The target is phycobilisome degradation protein NblA from Oscillatoriales.

Target sequence: MEIQGDRLSTEQLVERILLSGEVSRIDREQLKLALLNDSITEKELVLIEQVLDRVRKGLLNIVDKNSI

Starting antibody Fv, with heavy (HC) and light (LC) chains each numbered sequentially: VH: EVKLEESGGGLVQPGGSMKLSCVASGFAKIFIGTNWVRQSPEKGLEWVAEIRNGIIPTVTYYAESVKGRFTISSDKSKRSVYLQMNNLRAEDTGIYFCSLLLLGDEYWGQGTLVTVSS VL: QAVVTQESALTTSPGETVTLTCRSSTGPGISRRLLNWVQEKPDHLFTGLIGGTNNREPGVPARFSGSLIGDKAALTITGAQTDDEAIYFCALVVDNEVVFGGGTKLTVL

A model of the two together, with the target as the first chain:
């Protein structure tokens, strides 16, 4: 997956999520698109897996900031 | 588009074994929060097992009713999750679904029927 | 272990607002991130509706909303439609298990 110049890379996005403790609707959409991309790297997969694991454990806050 | 497709169900006698498969199309090679859930008229919807693939080694969880008899596993490269069912009992009869919990979204397959009957 | 309780059946009419509830036996309140709502239509067609108590899944109509009301989780359908007739399950997702309620059969007449 390739991020355009004004979007966060997968690495930058995951870092921000882990630091903030929040996963927005846009974040979730971007992570899902990355997981659907056949060109995703193993490094990106490991980073995304950290977010998925923390969400499942209730250690990250899923927020719906981009609706309403 | 994420799609889940179960297979492997059928008729089996009590004490027998059966292996179910779930293929998740659309993902590169990752399965976190994949579950087996079964439905029967007597018990309704009943969670069976979960596999979580994370940074820490793969973790599995089982409903008490199936511990020691069922084993959930995965093959990330095949985008597949499996449920090995041993020592089957009549009460294990039902429609078995795989479901994937991904970032708060929940995806379900169509189900595969398992009938345990003599 | 947790027991999750739902109404067995509810009846509503097109255009009405109906609220389905879900109560867990474990502790006070239900975490917003740990309770999901799932719709079952014939034949055994399951669709996720609400994740984490109030997060509507993509593609789910806006008339569906999730909330907490006192010690219960609630699924509200504002302006029910005839094709909302279905069985609705809540699922309590905790660290080492998932516990489903018995399901609510919603009839829309």
């Amino acid at each position: 997956m390739e991020i355009q110049g004004d979007r966060l890379s997968t690495e930058q996005l995951v870092e921000r999520i882990l630091l903030s403790g929040e996963v927005s609707r846009i974040d979730r959409e971007q992570l899902k698109l990355a997981l659907l991309n056949d060109s995703i790297t193993e490094k990106e997969l490991v980073l995304i897996e950290q977010v998925l694991d923390r969400v499942r454990k209730g250690l990250l806050n899923i927020v719906d900031k981009n609706s309403i | 588009e994420v799609k889940l497709e179960e297979s492997g169900g059928g008729l089996v006698q009590p004490g027998g074994s059966m292996k179910l498969s779930c293929v998740a199309s659309g993902f590169a090679k990752i399965f976190i929060g994949t579950n087996w859930v079964r439905q029967s008229p007597e018990k309704g919807l009943e969670w069976v097992a979960e596999i979580r693939n994370g940074i820490i080694p793969t973790v599995t969880y089982y409903a008490e009713s199936v511990k020691g008899r069922f084993t959930i596993s995965s093959d990330k490269s095949k985008r597949s999750v499996y449920l090995q069912m041993n020592n089957l009992r009549a009460e294990d009869t039902g429609i078995y679904f795989c479901s994937l919990l991904l970032l708060g979204d929940e995806y379900w397959g169509q189900g595969t029927l398992v009938t345990v009957s003599s | 272990q947790a027991v999750v309780t739902q109404e067995s059946a509810l009846t509503t009419s097109p255009g009405e607002t109906v609220t389905l509830t879900c109560r867990s036996s474990t502790g006070p309140g239900i975490s917003r991130r740990l309770l999901n709502w799932v719709q079952e239509k014939p034949d055994h067609l399951f669709t996720g509706l609400i994740g984490g108590t109030n997060n509507r899944e993509p593609g789910v109509p806006a008339r569906f909303s999730g909330s907490l009301i006192g010690d219960k989780a609630a699924l509200t359908i504002t302006g029910a439609q005839t094709d909302d007739e279905a069985i609705y399950f809540c699922a309590l997702v905790v660290d080492n298990e998932v516990v489903f309620g018995g399901g609510t059969k919603l009839t829309v007449l």

All structures and binding outcomes described here come from computation, and none has been measured.

The first mutant is HC Leu102Tyr, and predicted affinity decreases sharply relative to the starting design. In CDR-H3, the leucine rests against target Lys32, Leu35 and Leu52 (residues without an HC or LC label belong to the target). With tyrosine, the complex cannot be modelled reliably, so there are no new contacts to inspect. A plausible inference is that the larger, polar-tipped ring does not fit among these helical residues. The starting design remains the current lead.

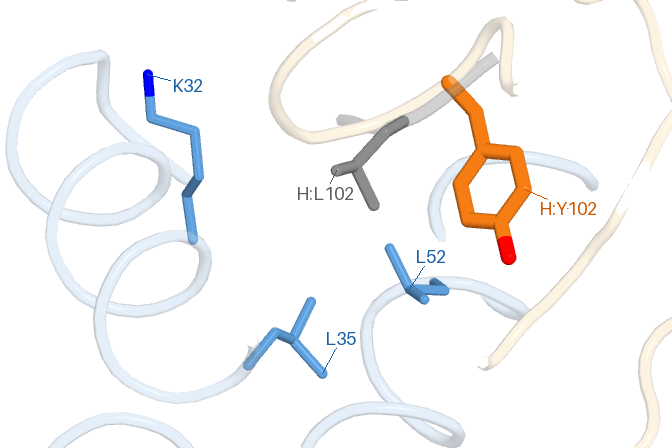
HC Leu102Tyr is shown with the old side chain in gray, the new one in orange, and target Lys32, Leu35 and Leu52 in blue. Throughout, dashed lines are the polar contacts of just the one model drawn; the description keeps to bonds found in a majority of the models.

Next door, HC Leu103Phe leaves predicted affinity about the same. The ring keeps leucine's packing against Arg28, Leu31 and Leu52 and also reaches Lys32 and Val51, but a backbone hydrogen bond to Arg28 disappears. Gain and loss may cancel, and the change is not kept.

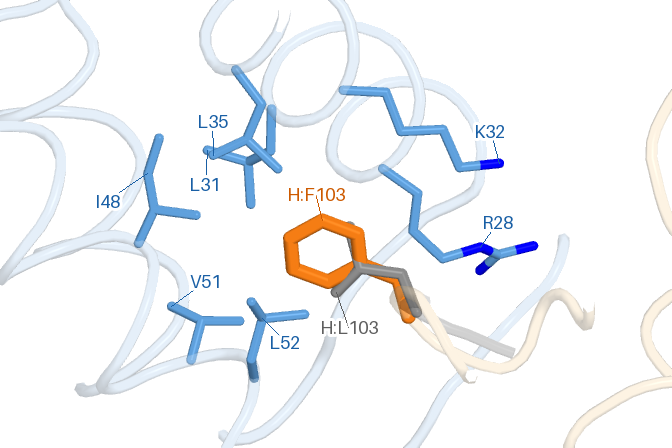
HC Leu103Phe is shown among target Arg28, Leu31, Lys32, Val51 and Leu52.

HC Ile56Tyr ranks about level with the current lead. This CDR-H2 isoleucine has no consistent partner, whereas tyrosine lies against Val46 and Glu49. Extra contact does not automatically improve a prediction, and the mutant is set aside.

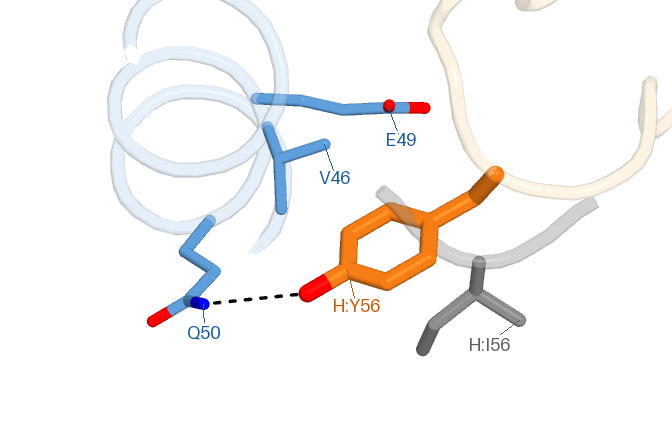
HC Ile56Tyr appears near target Val46, Glu49 and Gln50, with the old binder overlaid on the new pose.

Combining HC Glu50Asp/Gly54Tyr with LC Arg56Tyr/Asp95Gln also makes little difference to predicted affinity. HC Asp50 preserves the salt bridge to target Arg56, and HC Tyr54 spreads over Glu42, Leu45, Val46 and Glu49. However, the binder shifts, CDR-H1 loses contacts with Leu35 and Leu45, and LC position 56 gives up its backbone hydrogen bond to Arg25. This looks like an even trade, and the current lead stays.

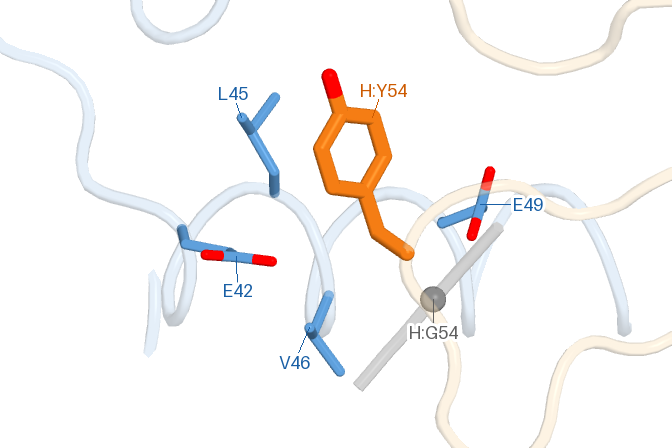
HC Gly54Tyr is drawn with target Glu42, Leu45, Val46 and Glu49, with the old binder overlaid on the new pose.

HC Phe31Leu/Leu102Tyr is predicted to destabilize the complex severely. Again, no reliable binding arrangement emerges. HC Phe31 has no regular contact to lose, and the tyrosine alone has already given this result, so it is the likely cause. The pair is discarded.

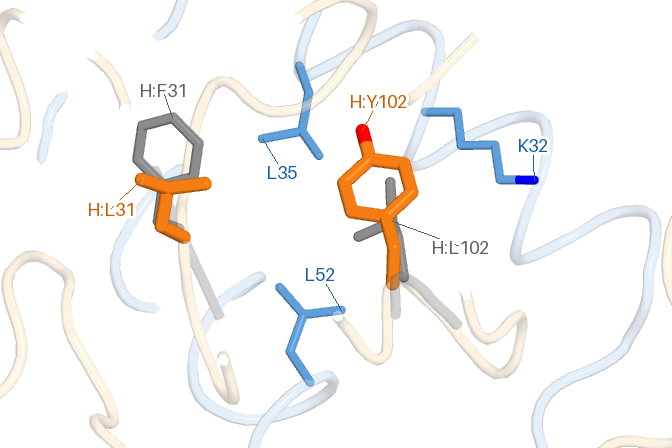
HC Phe31Leu/Leu102Tyr is shown with target Lys32, Leu35 and Leu52.

With HC Ala28Tyr/Ile56Val/Gly104Val and LC Arg33Lys, predicted affinity increases. HC Tyr28, in CDR-H1, retains the backbone hydrogen bond to Leu35 and adds packing against Ile40. HC Val104 meets Arg28 and Ile62, where glycine only grazes the latter. Nearby, HC Leu103 reaches Val55 and LC Asn55 gains a hydrogen bond to Arg28. Neither HC Val56 nor LC Lys33 engages the target, so the added packing is the likelier source of the gain, though no change is isolated. This mutant becomes the current lead.

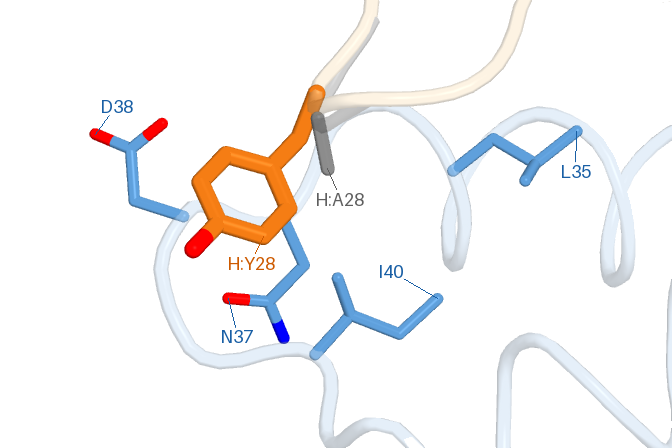
HC Ala28Tyr is shown beside target Leu35, Asn37, Asp38 and Ile40.

HC Arg52Leu/Leu103Phe with LC Asn55Phe/Arg56Ala ranks lower. HC Phe103 packs broadly, and HC Leu52 still touches target Arg56. In CDR-L2, LC Phe55 lies along Ile62, Val63 and Asp64, but its ring cannot replace asparagine's hydrogen bond to Arg28. HC Val104 also loses Arg28, and CDR-L3 loses contacts with target Arg56. These losses may outweigh the new aromatic surface, and the mutant is dropped.

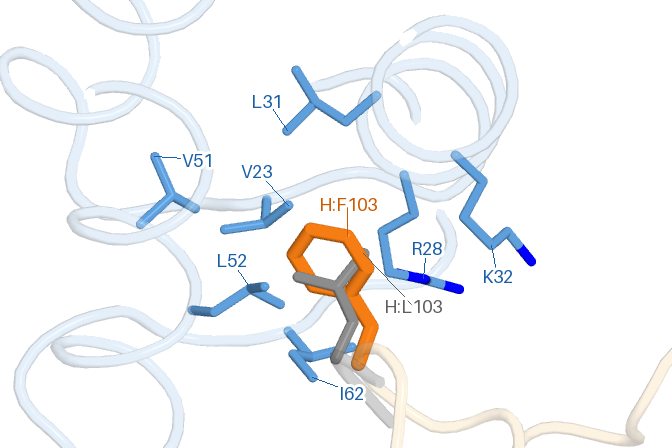
HC Leu103Phe is drawn with target Val23, Arg28, Leu31, Lys32, Val51, Leu52 and Ile62.

HC Val104Tyr with LC Asn54His/Arg56Glu/Pro58Tyr is expected to hurt greatly. HC Tyr104 reaches beyond valine's partners to Val23 and Val55, but the binder moves. HC Leu103 loses Val55, and the hydrogen bonds from LC Asn55 to Arg28 and from LC Val94 to target Arg56 break. The bulky HC tyrosine may force this rearrangement, although the LC changes could contribute despite their faint contacts. None is kept.

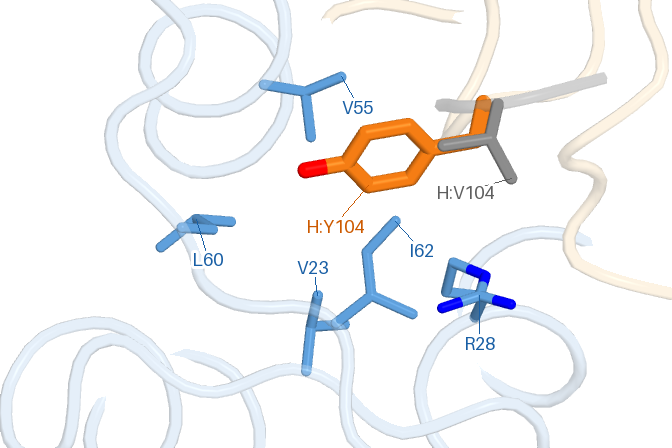
HC Val104Tyr is shown among target Val23, Arg28, Val55, Leu60 and Ile62.

For LC Asn55Lys/Glu97Met, predicted affinity is essentially unchanged. The lysine exchanges the hydrogen bond to Arg28 for one to the Ile62 backbone and lies along Ile62, Val63 and Asp64. LC position 97 only brushes target Arg56 either way. One polar contact seems to stand in for another, and the current lead holds.

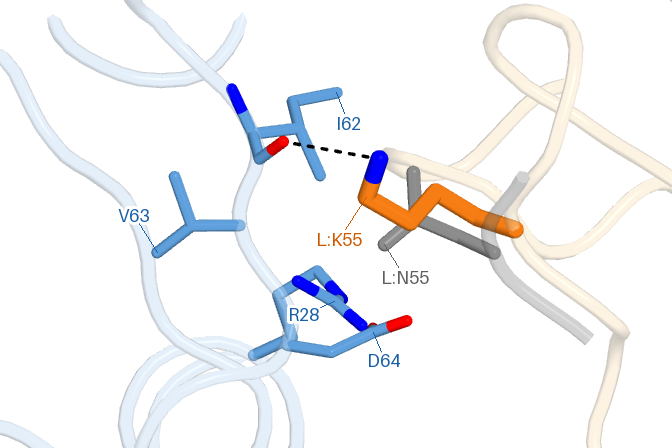
LC Asn55Lys appears beside target Arg28, Ile62, Val63 and Asp64.

HC Phe31Leu/Leu103Phe with LC Lys33Arg/Asn55Ser is predicted to stabilize the complex. The small, polar LC Ser55 hydrogen bonds to both Arg28 and Asp64, and LC Arg56 regains its backbone bond to Arg25. HC Phe103 gives up Val55 for Lys32 and Val51, while HC Leu31 and the restored LC Arg33 make no lasting contact. Since the phenylalanine alone is neutral in the starting design, the serine is an attractive explanation, but the changes may cooperate. All are carried into the new current lead.

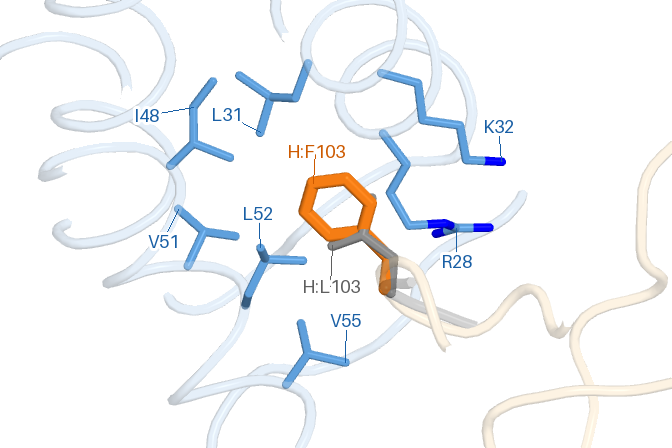
HC Leu103Phe is shown with target Arg28, Leu31, Lys32, Ile48, Val51, Leu52 and Val55.

Predicted affinity is lower for HC Gly33Ala/Ile55Val/Phe103Leu with LC Val93Leu. Shortening HC Ile55 removes its packing against Leu45 and Val46 along with a backbone hydrogen bond to Glu49, and HC Leu103 falls short of Val51. The other changes leave their contacts as they were. Thinner hydrophobic coverage of the helix is a reasonable explanation, and the mutant is rejected.

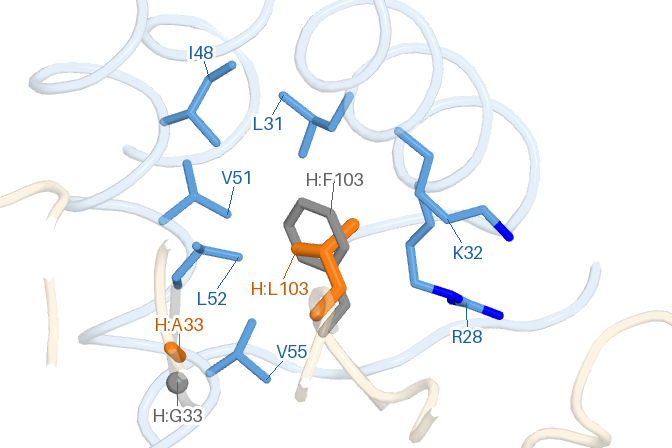
HC Gly33Ala/Phe103Leu is drawn with target residues including Arg28, Leu31, Lys32, Val51 and Leu52.

HC Tyr28Phe/Gly54Ser with LC Leu34Asn/Ser55Ala is expected to hurt. Lacking a hydroxyl, LC Ala55 loses the hydrogen bonds to Arg28 and Asp64. HC Tyr28 rests against Asp38 in the current lead, whereas phenylalanine merely skims Leu36. New hydrogen bonds from HC Ser54 to Glu49 and from LC Arg33 to the Gly58 and Leu60 backbone apparently do not compensate, so these changes are left behind.

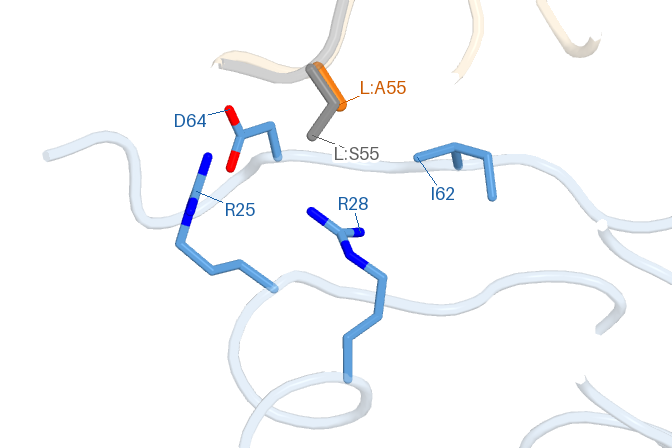
LC Ser55Ala is shown near target Arg25, Arg28, Ile62 and Asp64.

HC Tyr28His/Ile55Val/Tyr107Ser with LC Ser55Lys ranks far lower and is discarded. The lysine loses serine's hydrogen bonds and brings its positive charge close to Lys32. The binder shifts, HC Leu102 and HC Phe103 both leave Lys32, and HC Val55 lacks isoleucine's helix packing. Repulsion may contribute, but lysine is tolerated at this LC position in an earlier mutant, so its effect probably depends on the surrounding sequence.

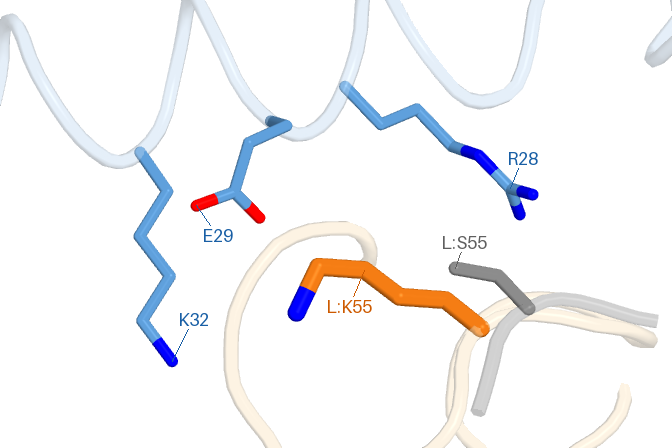
LC Ser55Lys is drawn with target Arg28, Glu29 and Lys32, with the old binder superimposed on the new pose.

LC Arg32Tyr has little effect on predicted affinity. The CDR-L1 arginine only grazes Lys57, Gly58 and Leu59, and tyrosine finds no regular partner. Its neighbors gain packing against Gly58 while LC Val93 loses target Arg56. The position appears peripheral, and the arginine stays.

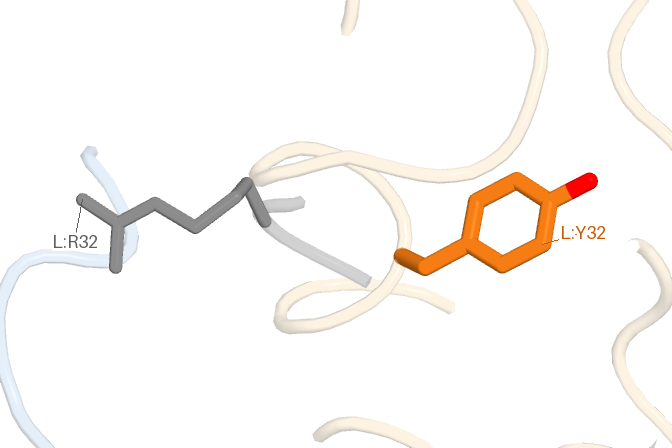
LC Arg32Tyr is shown with the old binder overlaid on the new pose and no target residue near enough to draw.

HC Arg52Ser/Leu102Val with LC Asp95Glu/Val98Ser ranks about the same as the current lead. Removing HC Arg52 sacrifices a salt bridge to Asp53 but also takes a positive charge away from target Arg56, effects that may offset each other. HC Val102 still meets Lys32, suggesting that a smaller branched side chain can serve here. The LC changes remove only glancing contacts. Nothing is carried forward.

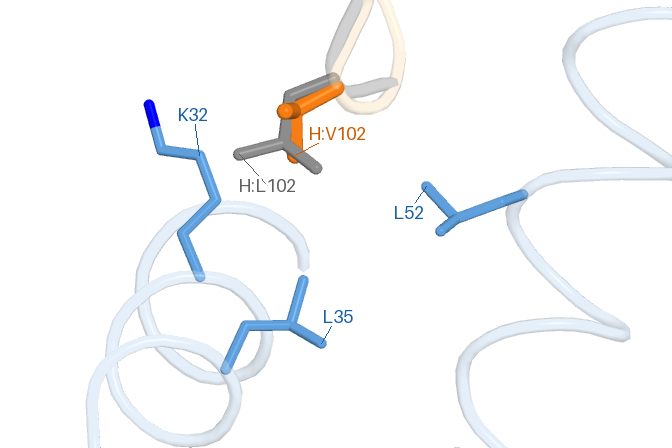
HC Leu102Val appears with target Lys32, Leu35 and Leu52.

Predicted affinity is higher with HC Tyr28Trp/Glu50Gly. Where tyrosine lies against Asp38, the larger indole ring settles among Leu35, Leu36, Ile40 and Leu45, a nonpolar group well suited to it. HC Gly50 gives up the salt bridge to target Arg56, and HC Ile55 loses its backbone bond to Glu49. The hydrophobic packing plausibly outweighs these losses, though neither change is tested alone. Both enter the current lead.

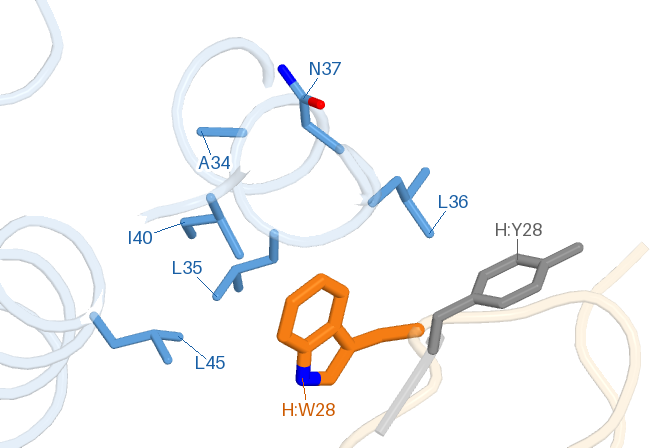
HC Tyr28Trp is shown near target Leu35, Leu36, Ile40 and Leu45, with the old binder superimposed on the new pose.

With HC Gly33Ala/Leu102Ala/Phe103Leu and LC Asp95Pro, predicted affinity decreases steeply. HC Ala102 no longer reaches Lys32 or Leu35, and HC Leu103 retains only Leu31 and Leu52. The binder shifts, and HC Trp28 loses Leu36. Shrinking both CDR-H3 side chains together probably hollows out the center of the interface. The current lead is retained.

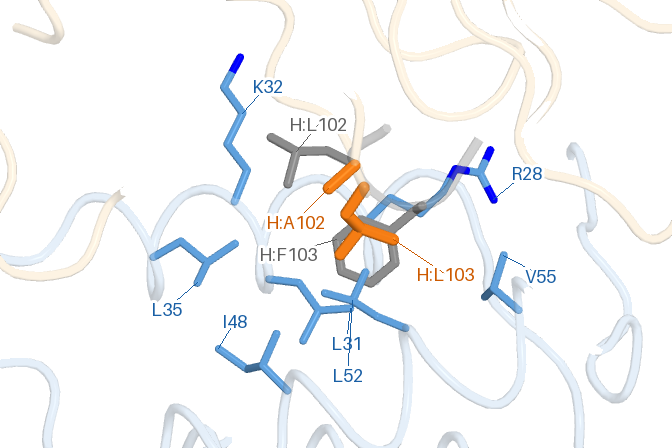
HC Leu102Ala/Phe103Leu is drawn with target Arg28, Leu31, Lys32, Leu35, Ile48, Leu52 and Val55.

HC Ile32Ser is expected to help. Isoleucine simply leans on Leu52, whereas serine hydrogen bonds to target Glu49 and Arg56 and adds a backbone bond to Glu49. CDR-H1 also redistributes its packing: HC Leu31 now meets Leu35, Glu49 and Leu52, while HC Trp28 leaves Leu35 and Leu36. The gain belongs to this single change, probably because a small hydroxyl suits the charged partners and makes room for the neighboring leucine. The serine is kept.

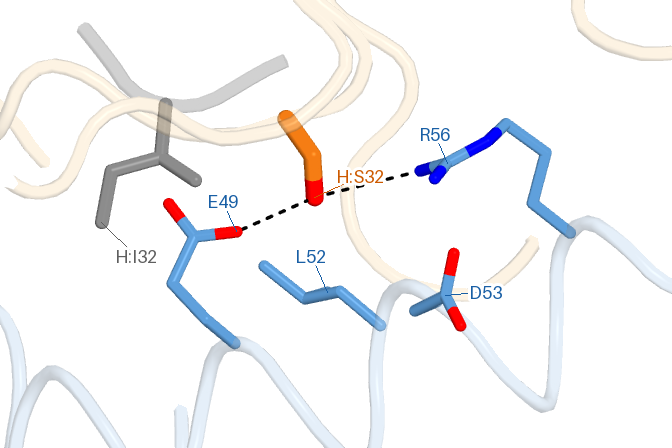
HC Ile32Ser is shown with target Glu49, Leu52, Asp53 and Arg56, with the old binder overlaid on the new pose.

This last mutant is the best design overall. It carries HC Ala28Trp/Phe31Leu/Ile32Ser/Glu50Gly/Ile56Val/Leu103Phe/Gly104Val and LC Asn55Ser, ranks far higher than the starting design, and has a confidently modelled interface.

Final sequence: VH: EVKLEESGGGLVQPGGSMKLSCVASGFWKILSGTNWVRQSPEKGLEWVAGIRNGIVPTVTYYAESVKGRFTISSDKSKRSVYLQMNNLRAEDTGIYFCSLLLFVDEYWGQGTLVTVSS VL: QAVVTQESALTTSPGETVTLTCRSSTGPGISRRLLNWVQEKPDHLFTGLIGGTNSREPGVPARFSGSLIGDKAALTITGAQTDDEAIYFCALVVDNEVVFGGGTKLTVL

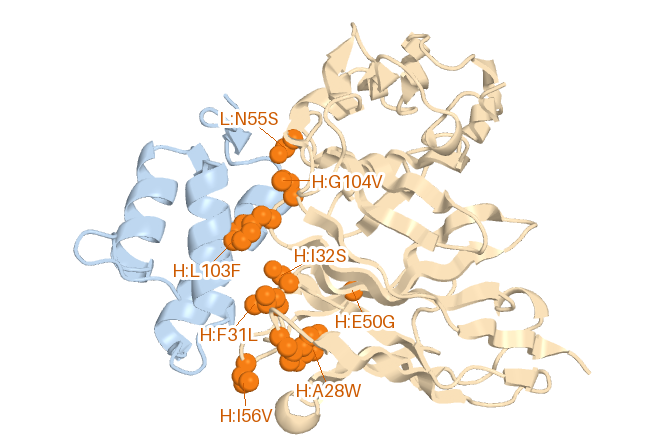
The whole final complex is shown with the target in pale blue, the binder in pale orange, and side chains that differ from the start as orange spheres.

Against NblA, the predictions favor a closely fitted hydrophobic CDR-H3 flanked by small hydrogen-bonding residues. HC position 102 suits leucine or valine against Lys32. HC position 103 needs to cover Arg28, Leu31 and Leu52, with phenylalanine also reaching Val51, although it brings no gain alone. Valine at HC position 104 fits against Arg28 and Ile62, and HC Asp105 supplies a salt bridge to Lys32.

Around this center, the clearest preference is for serine at HC position 32, facing target Glu49 and Arg56, with HC Leu31 packing alongside. Combined changes also point to serine at LC position 55, between Arg28 and Asp64, and isoleucine at HC position 55, against Leu45 and Val46. Tyrosine and tryptophan at HC position 28 both accompany gains, though their contacts vary. The salt bridge from HC Glu50 appears dispensable.

The predictions argue against tyrosine at HC position 102 and, less directly, against tyrosine at HC position 104, shrinking HC positions 102 and 103 together, shortening HC Ile55, or placing a nonpolar side chain at LC position 55. New contacts tend to be of little predicted value when they come with a shift of the binder that breaks existing ones.